The target was a DinB superfamily protein from Thalassoglobus, or possibly one domain of it. Its binding site combined nonpolar side chains on helices with neighboring loops that offered proline rings, acidic groups and exposed backbone. The binder was a nanobody, numbered here sequentially along its chain rather than by an antibody convention. All structures and binding effects described here were computed, and none was measured in a laboratory.

Target sequence: MDSTITAFRFTLSYAKDLVHDIDDADMAQMPHPGMNHPAWILGHLALGADFVSLLLGGELETDEQWMKTYGPGSQPIDDRSAYASKAELLSLMDQLYERAEKIASAATEEQLAGPNQTPFLVEQFPTVGDLLIHLLTTHPASHLGQLSAWRRCVGKKSVLGV

Starting nanobody: QVKLQESGGGLVQPGESLTLSCAVSVRDFSRTSVGWYRQAPGKQREMVASIFLFDYINYLDSVKGRFTVSRDNTKNTVKLQMNSLKPEDTAIYYCNAVKYGGGGPQRYWGQGTQVTVSS

Folding the sequences together gives this model.
């Protein structure tokens, strides 16, 4: 769990670096139809952090509208006004990542061995621990990879040299 | 503290419809995930339909387009509309709820209601 938390913490730092030079007005730009854009990705990752807390005994702090706009099954649209401001997205990510880190750091072996009680990826991740590792590492890594590719589509440089 | 009571099961012919209903006794129903599972003789219990938080709905592939799950937050009820029933749908159907918070998700089951589709 300690190394997993280190990786989770890195994904927040990396997300901030990936968007540091993106103007707020450009956060929903879609270079190709259906491509996930920075506003959607940040909001989706904030929701992922909120789910970490849910799995471990917390309640969601995001609301129904956030789930519809940024959640599983939502489709990004090329309409900047449909998405929160860059400042609001980053503020919510900070808040929810901090809460998720604290809760995950205190997770017990009994909690982690418990069954995945969400409808998401149950066959792939049958326990809380399995889904939690995904939400802390592979899930944000995948979406930040999408964001890194988006940067190249709009003519921006990579952040980590890759 | 969480109680679930199913109703609406019975014996029907192939192609007919049934509506299952479940009364859910819980304090914060709108923030409770609910759904239906079934268990045929000699088989494991399987999810049929679920309503996750904020009305995210999932269906078993074999029932998509035939079954519709819904909830009424004013009456604290969950319904399963089962259309175009097949003999393969014969099972005990269980209402299910998951309550979040309070140290972790907690799952609750009803006692089940029999659905029999004659062959």
């Amino acid at each position: 769990m300690d190394s997993t938390i280190t990786a989770f913490r890195f994904t927040l730092s990396y997300a901030k670096d990936l968007v540091h030079d993106i103007d707020d007005a450009d956060m929903a730009q879609m270079p190709h139809p259906g491509m996930n854009h920075p506003a959607w990705i940040l909001g989706h990752l904030a929701l992922g952090a909120d789910f970490v807390s849910l799995l471990l005994g917390g309640e969601l702090e995001t609301d129904e509208q956030w789930m519809k706009t940024y959640g599983p099954g939502s489709q990004p649209i090329d309409d900047r006004s449909a998405y929160a401001s860059k400042a609001e997205l980053l503020s919510l990510m900070d808040q929810l990542y901090e809460r998720a880190e604290k809760i995950a750091s205190a997770a017990t072996e009994e909690q982690l061995a418990g069954p995945n009680q969400t409808p998401f990826l149950v066959e792939q991740f049958p326990t809380v621990g399995d889904l939690l590792i995904h939400l802390l590492t592979t899930h944000p890594a995948s979406h930040l990879g999408q964001l890194s590719a988006w940067r190249r589509c709009v003519g921006k440089k990579s952040v980590l040299g890759v | 503290q969480v109680k679930l009571q199913e109703s609406g099961g019975g014996l029907v012919q192939p192609g007919e419809s049934l509506t299952l209903s479940c009364a859910v006794s819980v304090r914060d129903f709108s923030r409770t995930s609910v759904g239906w599972y079934r268990q045929a003789p000699g088989k494991q219990r399987e999810m049929v339909a679920s309503i996750f938080l904020f009305d995210y709905i999932n269906y078993l592939d074999s029932v998509k387009g035939r079954f519709t799950v819904s909830r009424d937050n004013t009456k604290n009820t969950v319904k399963l509309q089962m259309n175009s029933l097949k003999p393969e749908d014969t099972a005990i159907y269980y209402c299910n709820a998951v309550k979040y918070g309070g140290g972790g998700p907690q799952r609750y089951w009803g006692q089940g209601t029999q659905v029999t589709v004659s062959s």

In the starting model, the nanobody's CDR2 loop laid F52, L53, F54 and Y56 against the target, while CDR3 contributed Y100, P105 and R107 around target Q117. Each mutant was made from the best design so far and compared with it.

The first mutant, F54L in CDR2, was predicted to bind far more weakly. The phenylalanine had rested against target L60, D63, E64 and M67, and with leucine the complex could not be modelled reliably. Nonpolar character alone was apparently insufficient, which suggested that the flat shape of the ring mattered.

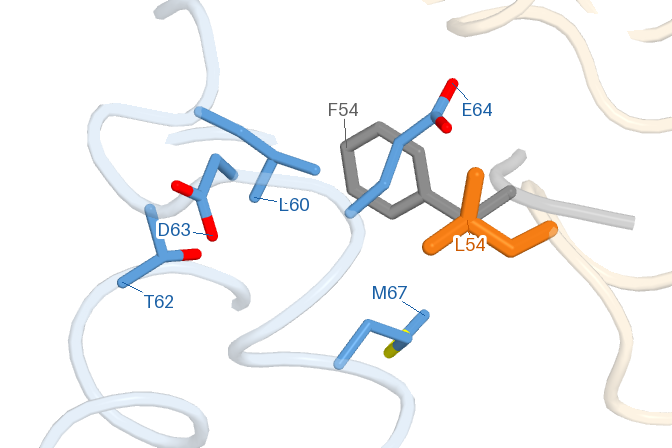
F54L near target L60, D63, E64 and M67, with the old side chain in gray, the new one in orange and target residues in blue. Here and below, any dashes link polar atoms that lie close in one sampled model; the description keeps to bonds found in a majority of the models.

S50Y, also in CDR2, came out behind in the prediction. Serine had only grazed target P119, whereas tyrosine lay against it. The nanobody's R107 gained a hydrogen bond to the backbone of target T118, but Y100 and R107 both lost theirs to target Q117. The added bulk seemed to cost more elsewhere than it earned locally.

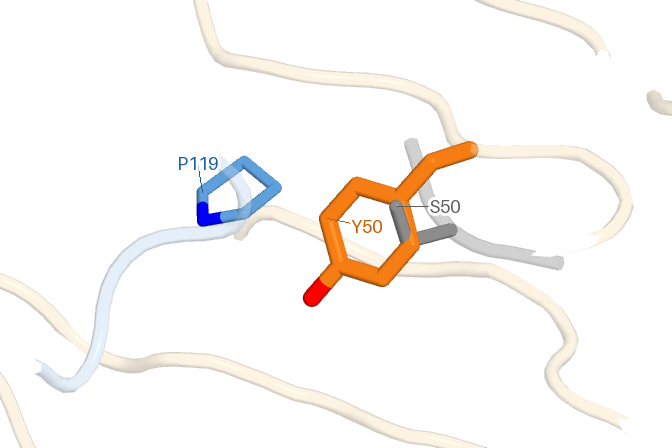
S50Y beside target P119.

Combining F52L with V98R in CDR3 was expected to reduce affinity sharply. F52 had nestled among target F51, T118, P119 and F120, a setting well suited to an aromatic ring, while V98 had merely brushed Q117. No trustworthy complex emerged, and the loss could not be assigned to either change alone.

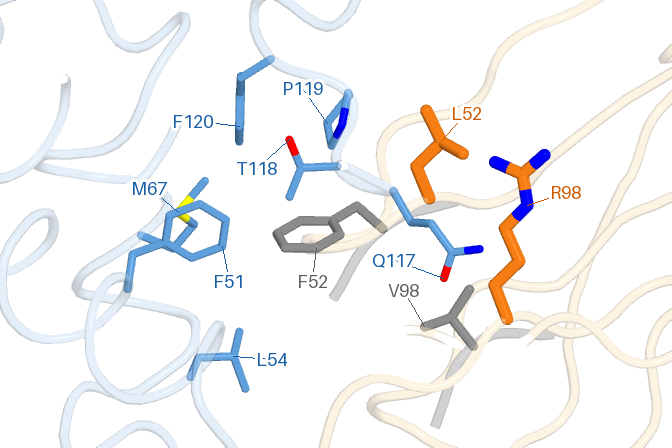
F52L and V98R with target F51, L54, M67 and Q117 through F120.

L53A was predicted to be severely damaging. The nanobody's leucine had leaned on target L54, and the alanine mutant found no dependable binding position. A methyl group was probably too short to preserve this nonpolar contact.

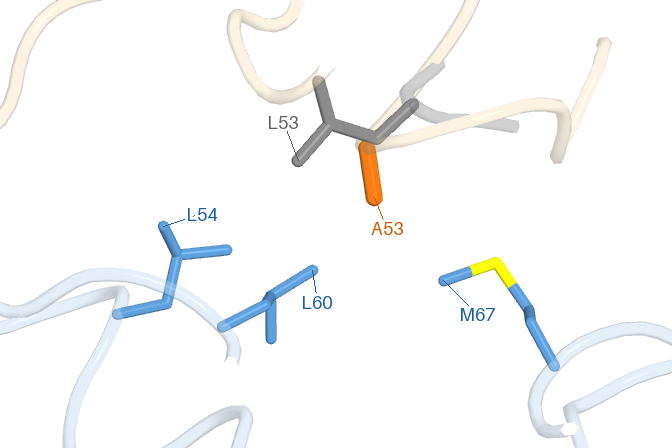
L53A near target L54, L60 and M67.

The Y56G mutant fell far behind in the prediction. Tyrosine had covered target M67 and P72 and hydrogen-bonded to the backbone of both. Glycine left no side chain for either role and may also have loosened CDR2, and the placement of the nanobody became uncertain.

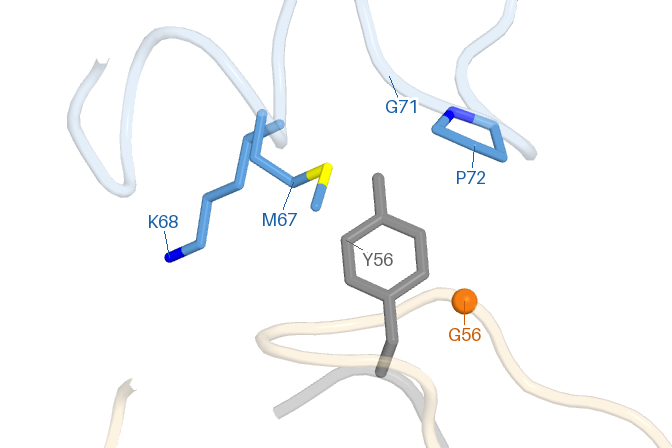
Y56G near target M67, K68, G71 and P72.

F54N together with G104M in CDR3 was predicted to weaken binding greatly. A small amide replaced the ring beside target L60 and M67, and a long side chain replaced a glycine that had skimmed target G57. Without a reliable model of the complex, the two effects could not be separated.

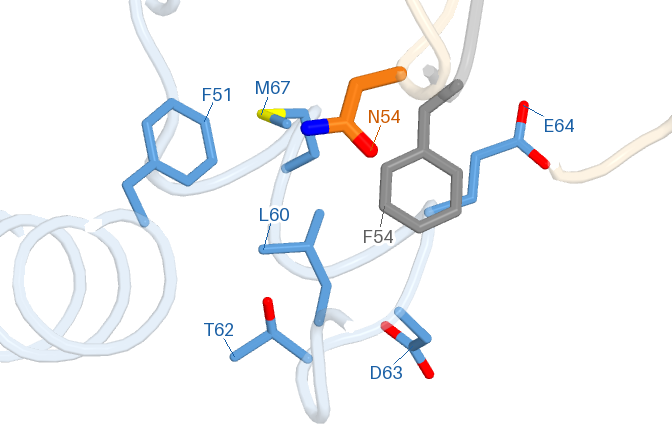
F54N, laid onto the earlier design's pose, near target F51, L60, D63, E64 and M67.

L53I was expected to reduce affinity. Isoleucine contacted target L60 where leucine had contacted target L54. Since the two side chains are the same size, the result pointed to shape: branching closer to the backbone appeared to cost the reach toward L54.

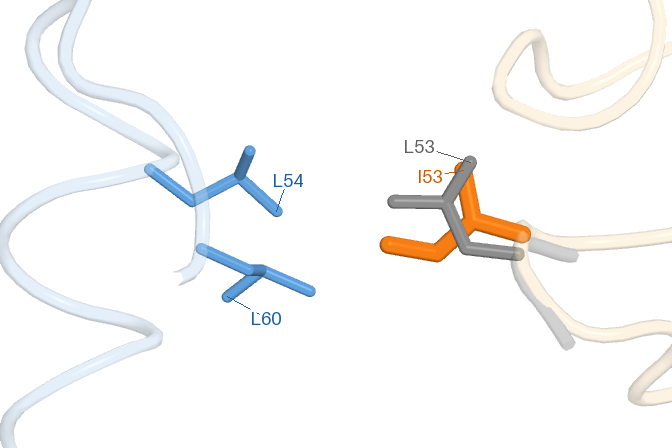
L53I with target L54 and L60.

With Y56N, the nanobody was predicted to bind more tightly, and this mutant became the best design so far. Asparagine kept the contact with target M67 and the hydrogen bond to the P72 backbone, while giving up the packing against P72 and the bond to the M67 backbone. The contacts did not explain the gain, but a compact amide evidently could serve where glycine could not.

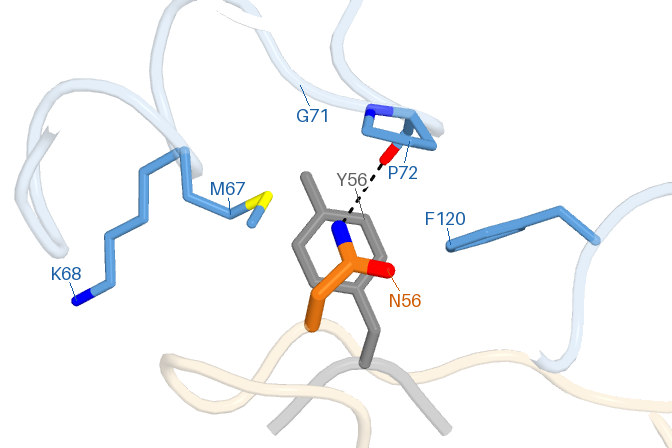
Y56N near target M67, K68, P72 and F120.

The pair N58T in CDR2 and G104D in CDR3 came out ahead in the prediction, and both changes were carried forward. Threonine, like asparagine before it, made only glancing contact with target P119 and F120. Aspartate formed a hydrogen bond to target Q111, whose amide can donate to a carboxylate, whereas glycine had just skirted L55 and G57. That bond was a plausible source of the gain, although neither change was tested alone.

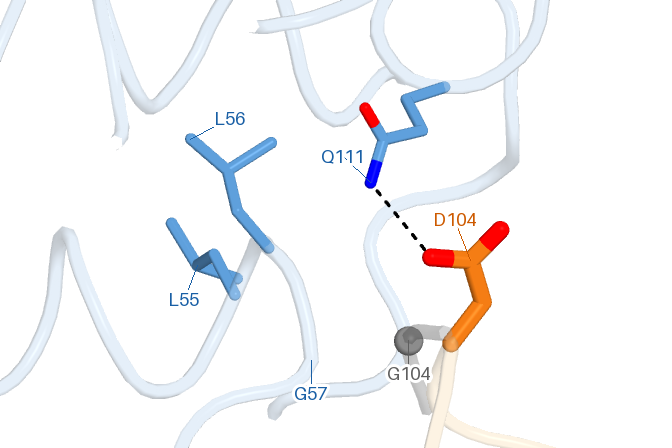
G104D near target L55, L56, G57 and Q111.

Y100V was predicted to be highly damaging. Valine still touched target L54 but could not replace tyrosine's hydrogen bond to the Q117 backbone. The nanobody shifted, bringing V98 and the backbone of G101 to target Q117 while F52 and L53 lost hold of target L54. A large side chain at position 100 thus seemed to help keep CDR2 seated as well.

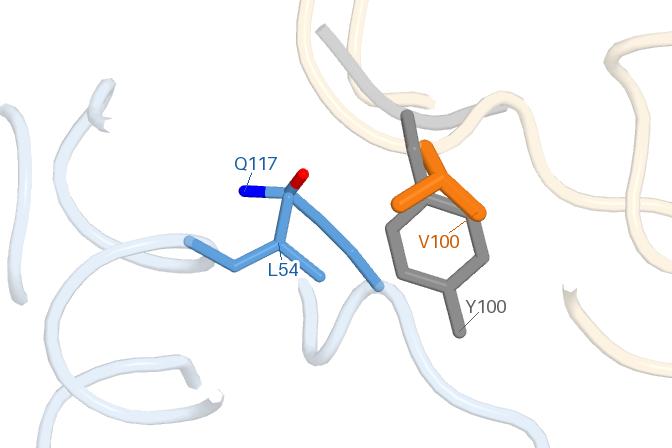
Y100V with target L54 and Q117, the old binder laid onto the new pose.

Predicted affinity dropped steeply for F52I combined with V98S. In the best design so far, F52 sat among target F51, L54, M67, P119 and F120, and V98 lay at the fringe of Q117. The mutant could not be placed with confidence. Loss of the ring was again a likely cause, though again position 98 had changed too.

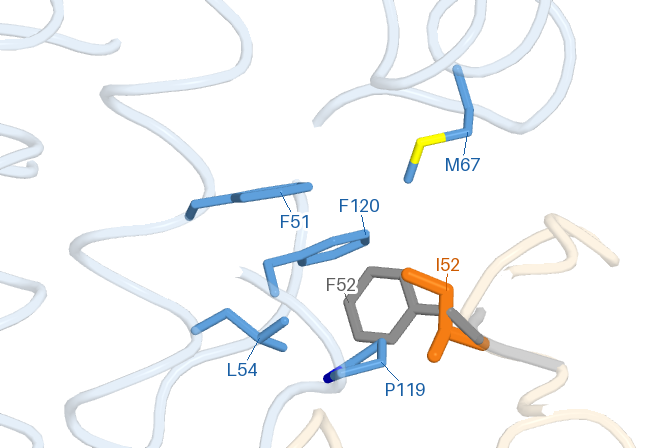
F52I, laid onto the earlier design's pose, among target F51, L54, M67, P119 and F120.

The mutant carrying F52W and Y100D was predicted to bind much more weakly. Tryptophan retained most of phenylalanine's partners but exchanged target L54 for T118, and aspartate made no lasting contact with the target. As the nanobody moved, L53 left target L54, and D104 and R107 lost their hydrogen bonds to target Q111 and Q117. A short, charged group was probably a poor match for L54, but the larger ring may have contributed.

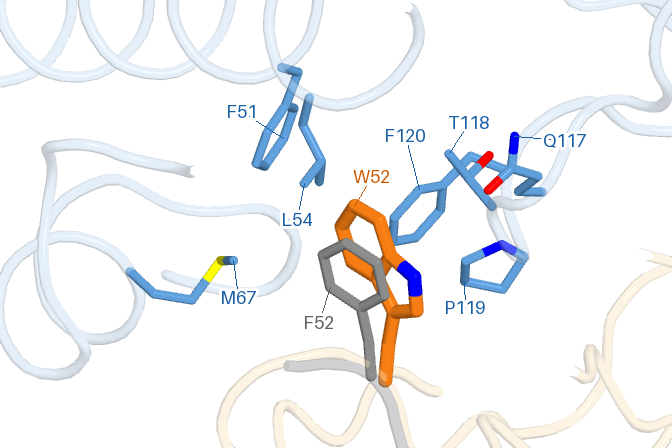
F52W among target F51, L54, M67 and Q117 through F120.

Y100W alone was expected to enhance affinity, making it the best design so far. Tryptophan gave up the hydrogen bond to the Q117 backbone but spread across target L54, Q117 and T118. The rest of CDR3 also drew closer: V98 met target Q117, D104 settled against Q111, and G102 formed a backbone-to-backbone hydrogen bond with G57. Broad coverage by a ring therefore appeared to matter more here than tyrosine's particular bond.

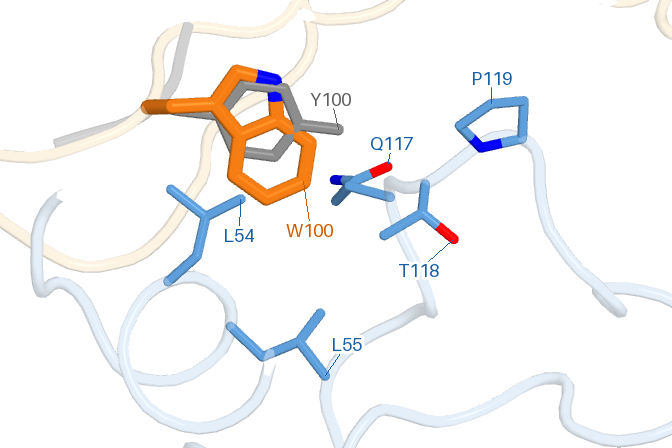
Y100W near target L54, L55, Q117, T118 and P119.

P105Y in CDR3 came out far behind in the prediction. Proline had fitted against target L55 and Q117. Tyrosine instead lay on G57 and hydrogen-bonded to its backbone, while its own backbone bonded to Q117. These additions came at the expense of the bond from G102 to target G57 and of D104's hold on Q111, suggesting that the compact, rigid proline had helped organize the loop.

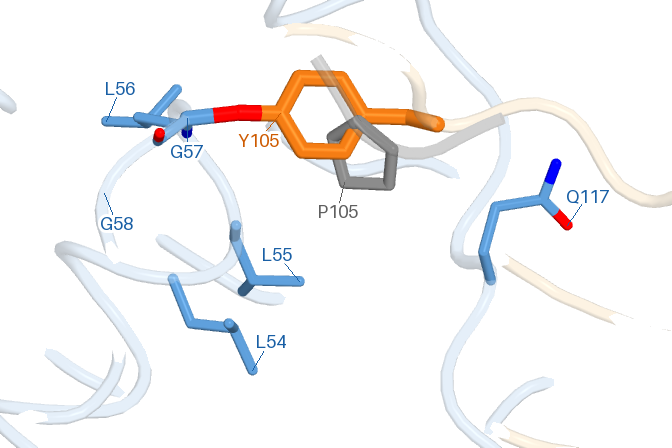
P105Y near target L54 through G58 and Q117.

F54G was expected to reduce affinity. In place of the ring's contacts with target L60, D63, E64 and M67, glycine only just reached E64, and neighboring L53 slipped off target L54. The penalty was milder than for leucine, although in a different background, so lost bulk alone could not account for the results at this position.

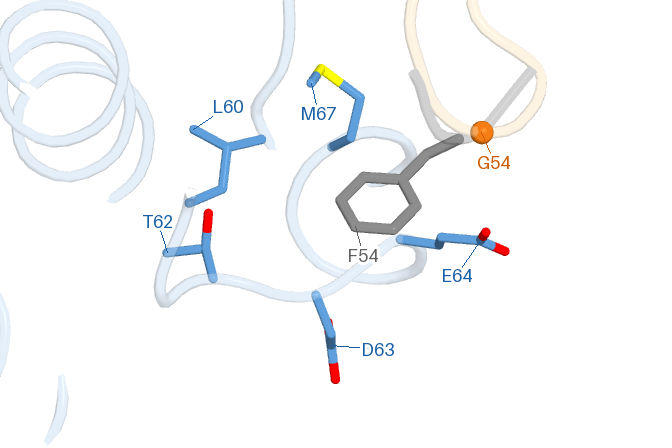
F54G near target L60, T62, D63, E64 and M67.

N56F with the reversion T58N was predicted to bind more weakly. Phenylalanine reached target M67, P72 and F120 but could not hydrogen-bond to the P72 backbone, while N58 pressed against P119. Elsewhere, S50 lost contact with target P119 and L53 with L60. The extra packing may not have repaid these losses, but neither change was isolated.

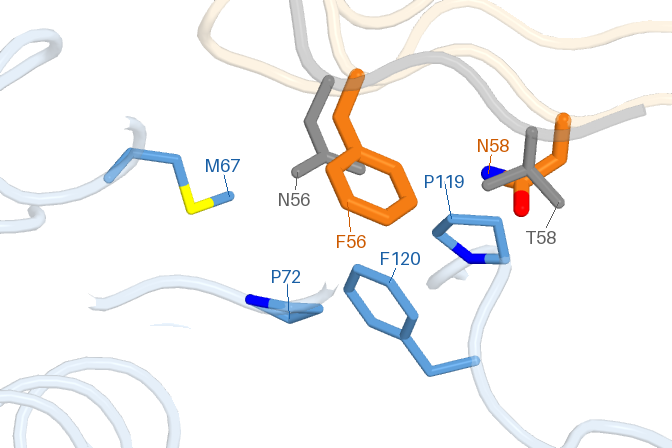
N56F and T58N with target M67, P72, P119 and F120.

The best design overall was the Y100W mutant, which also carried Y56N, N58T and G104D. It was predicted to bind far more tightly than the starting nanobody, with a confidently modelled interface.

Final nanobody: QVKLQESGGGLVQPGESLTLSCAVSVRDFSRTSVGWYRQAPGKQREMVASIFLFDNITYLDSVKGRFTVSRDNTKNTVKLQMNSLKPEDTAIYYCNAVKWGGGDPQRYWGQGTQVTVSS

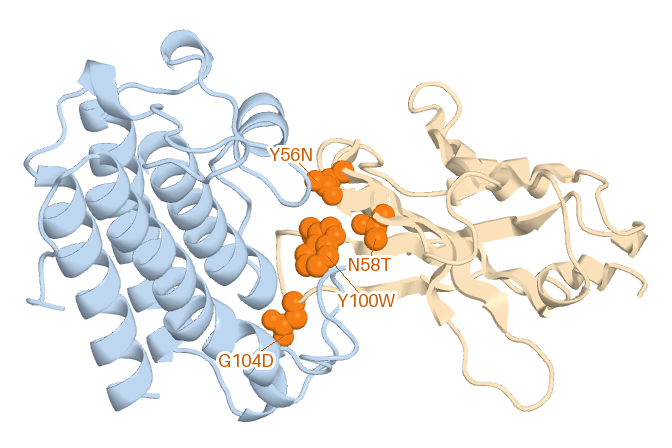
The whole final complex, with the target in pale blue, the binder in pale orange and the side chains that differ from the start as orange spheres.

For this target, the predictions favored a closely fitted nonpolar core in CDR2: phenylalanine at position 52 among target F51, L54, M67, P119 and F120, leucine at 53 against target L54 and L60, and phenylalanine at 54 over L60, D63, E64 and M67. The evidence at 52 was less direct, since it was never changed alone. Position 56 did best with a compact side chain able to donate a hydrogen bond to the target's P72 backbone.

In CDR3, they favored a broad aromatic ring at 100 across target L54, Q117 and T118, and proline at 105 against L55 and Q117. Aspartate at 104, bonded to target Q111, was favored in company with threonine at 58. The nanobody's R107 bonded to target Q117, G102 and G103 to the G57 backbone, and R31 in CDR1 formed a salt bridge with E59, but these residues were never varied. Neither was D55, which remained near the like-charged target E64.

The predictions argued against reshaping the core side chains, stripping position 56 to glycine, shrinking position 100, or placing tyrosine at 50 or 105, where new local contacts came at the cost of existing hydrogen bonds.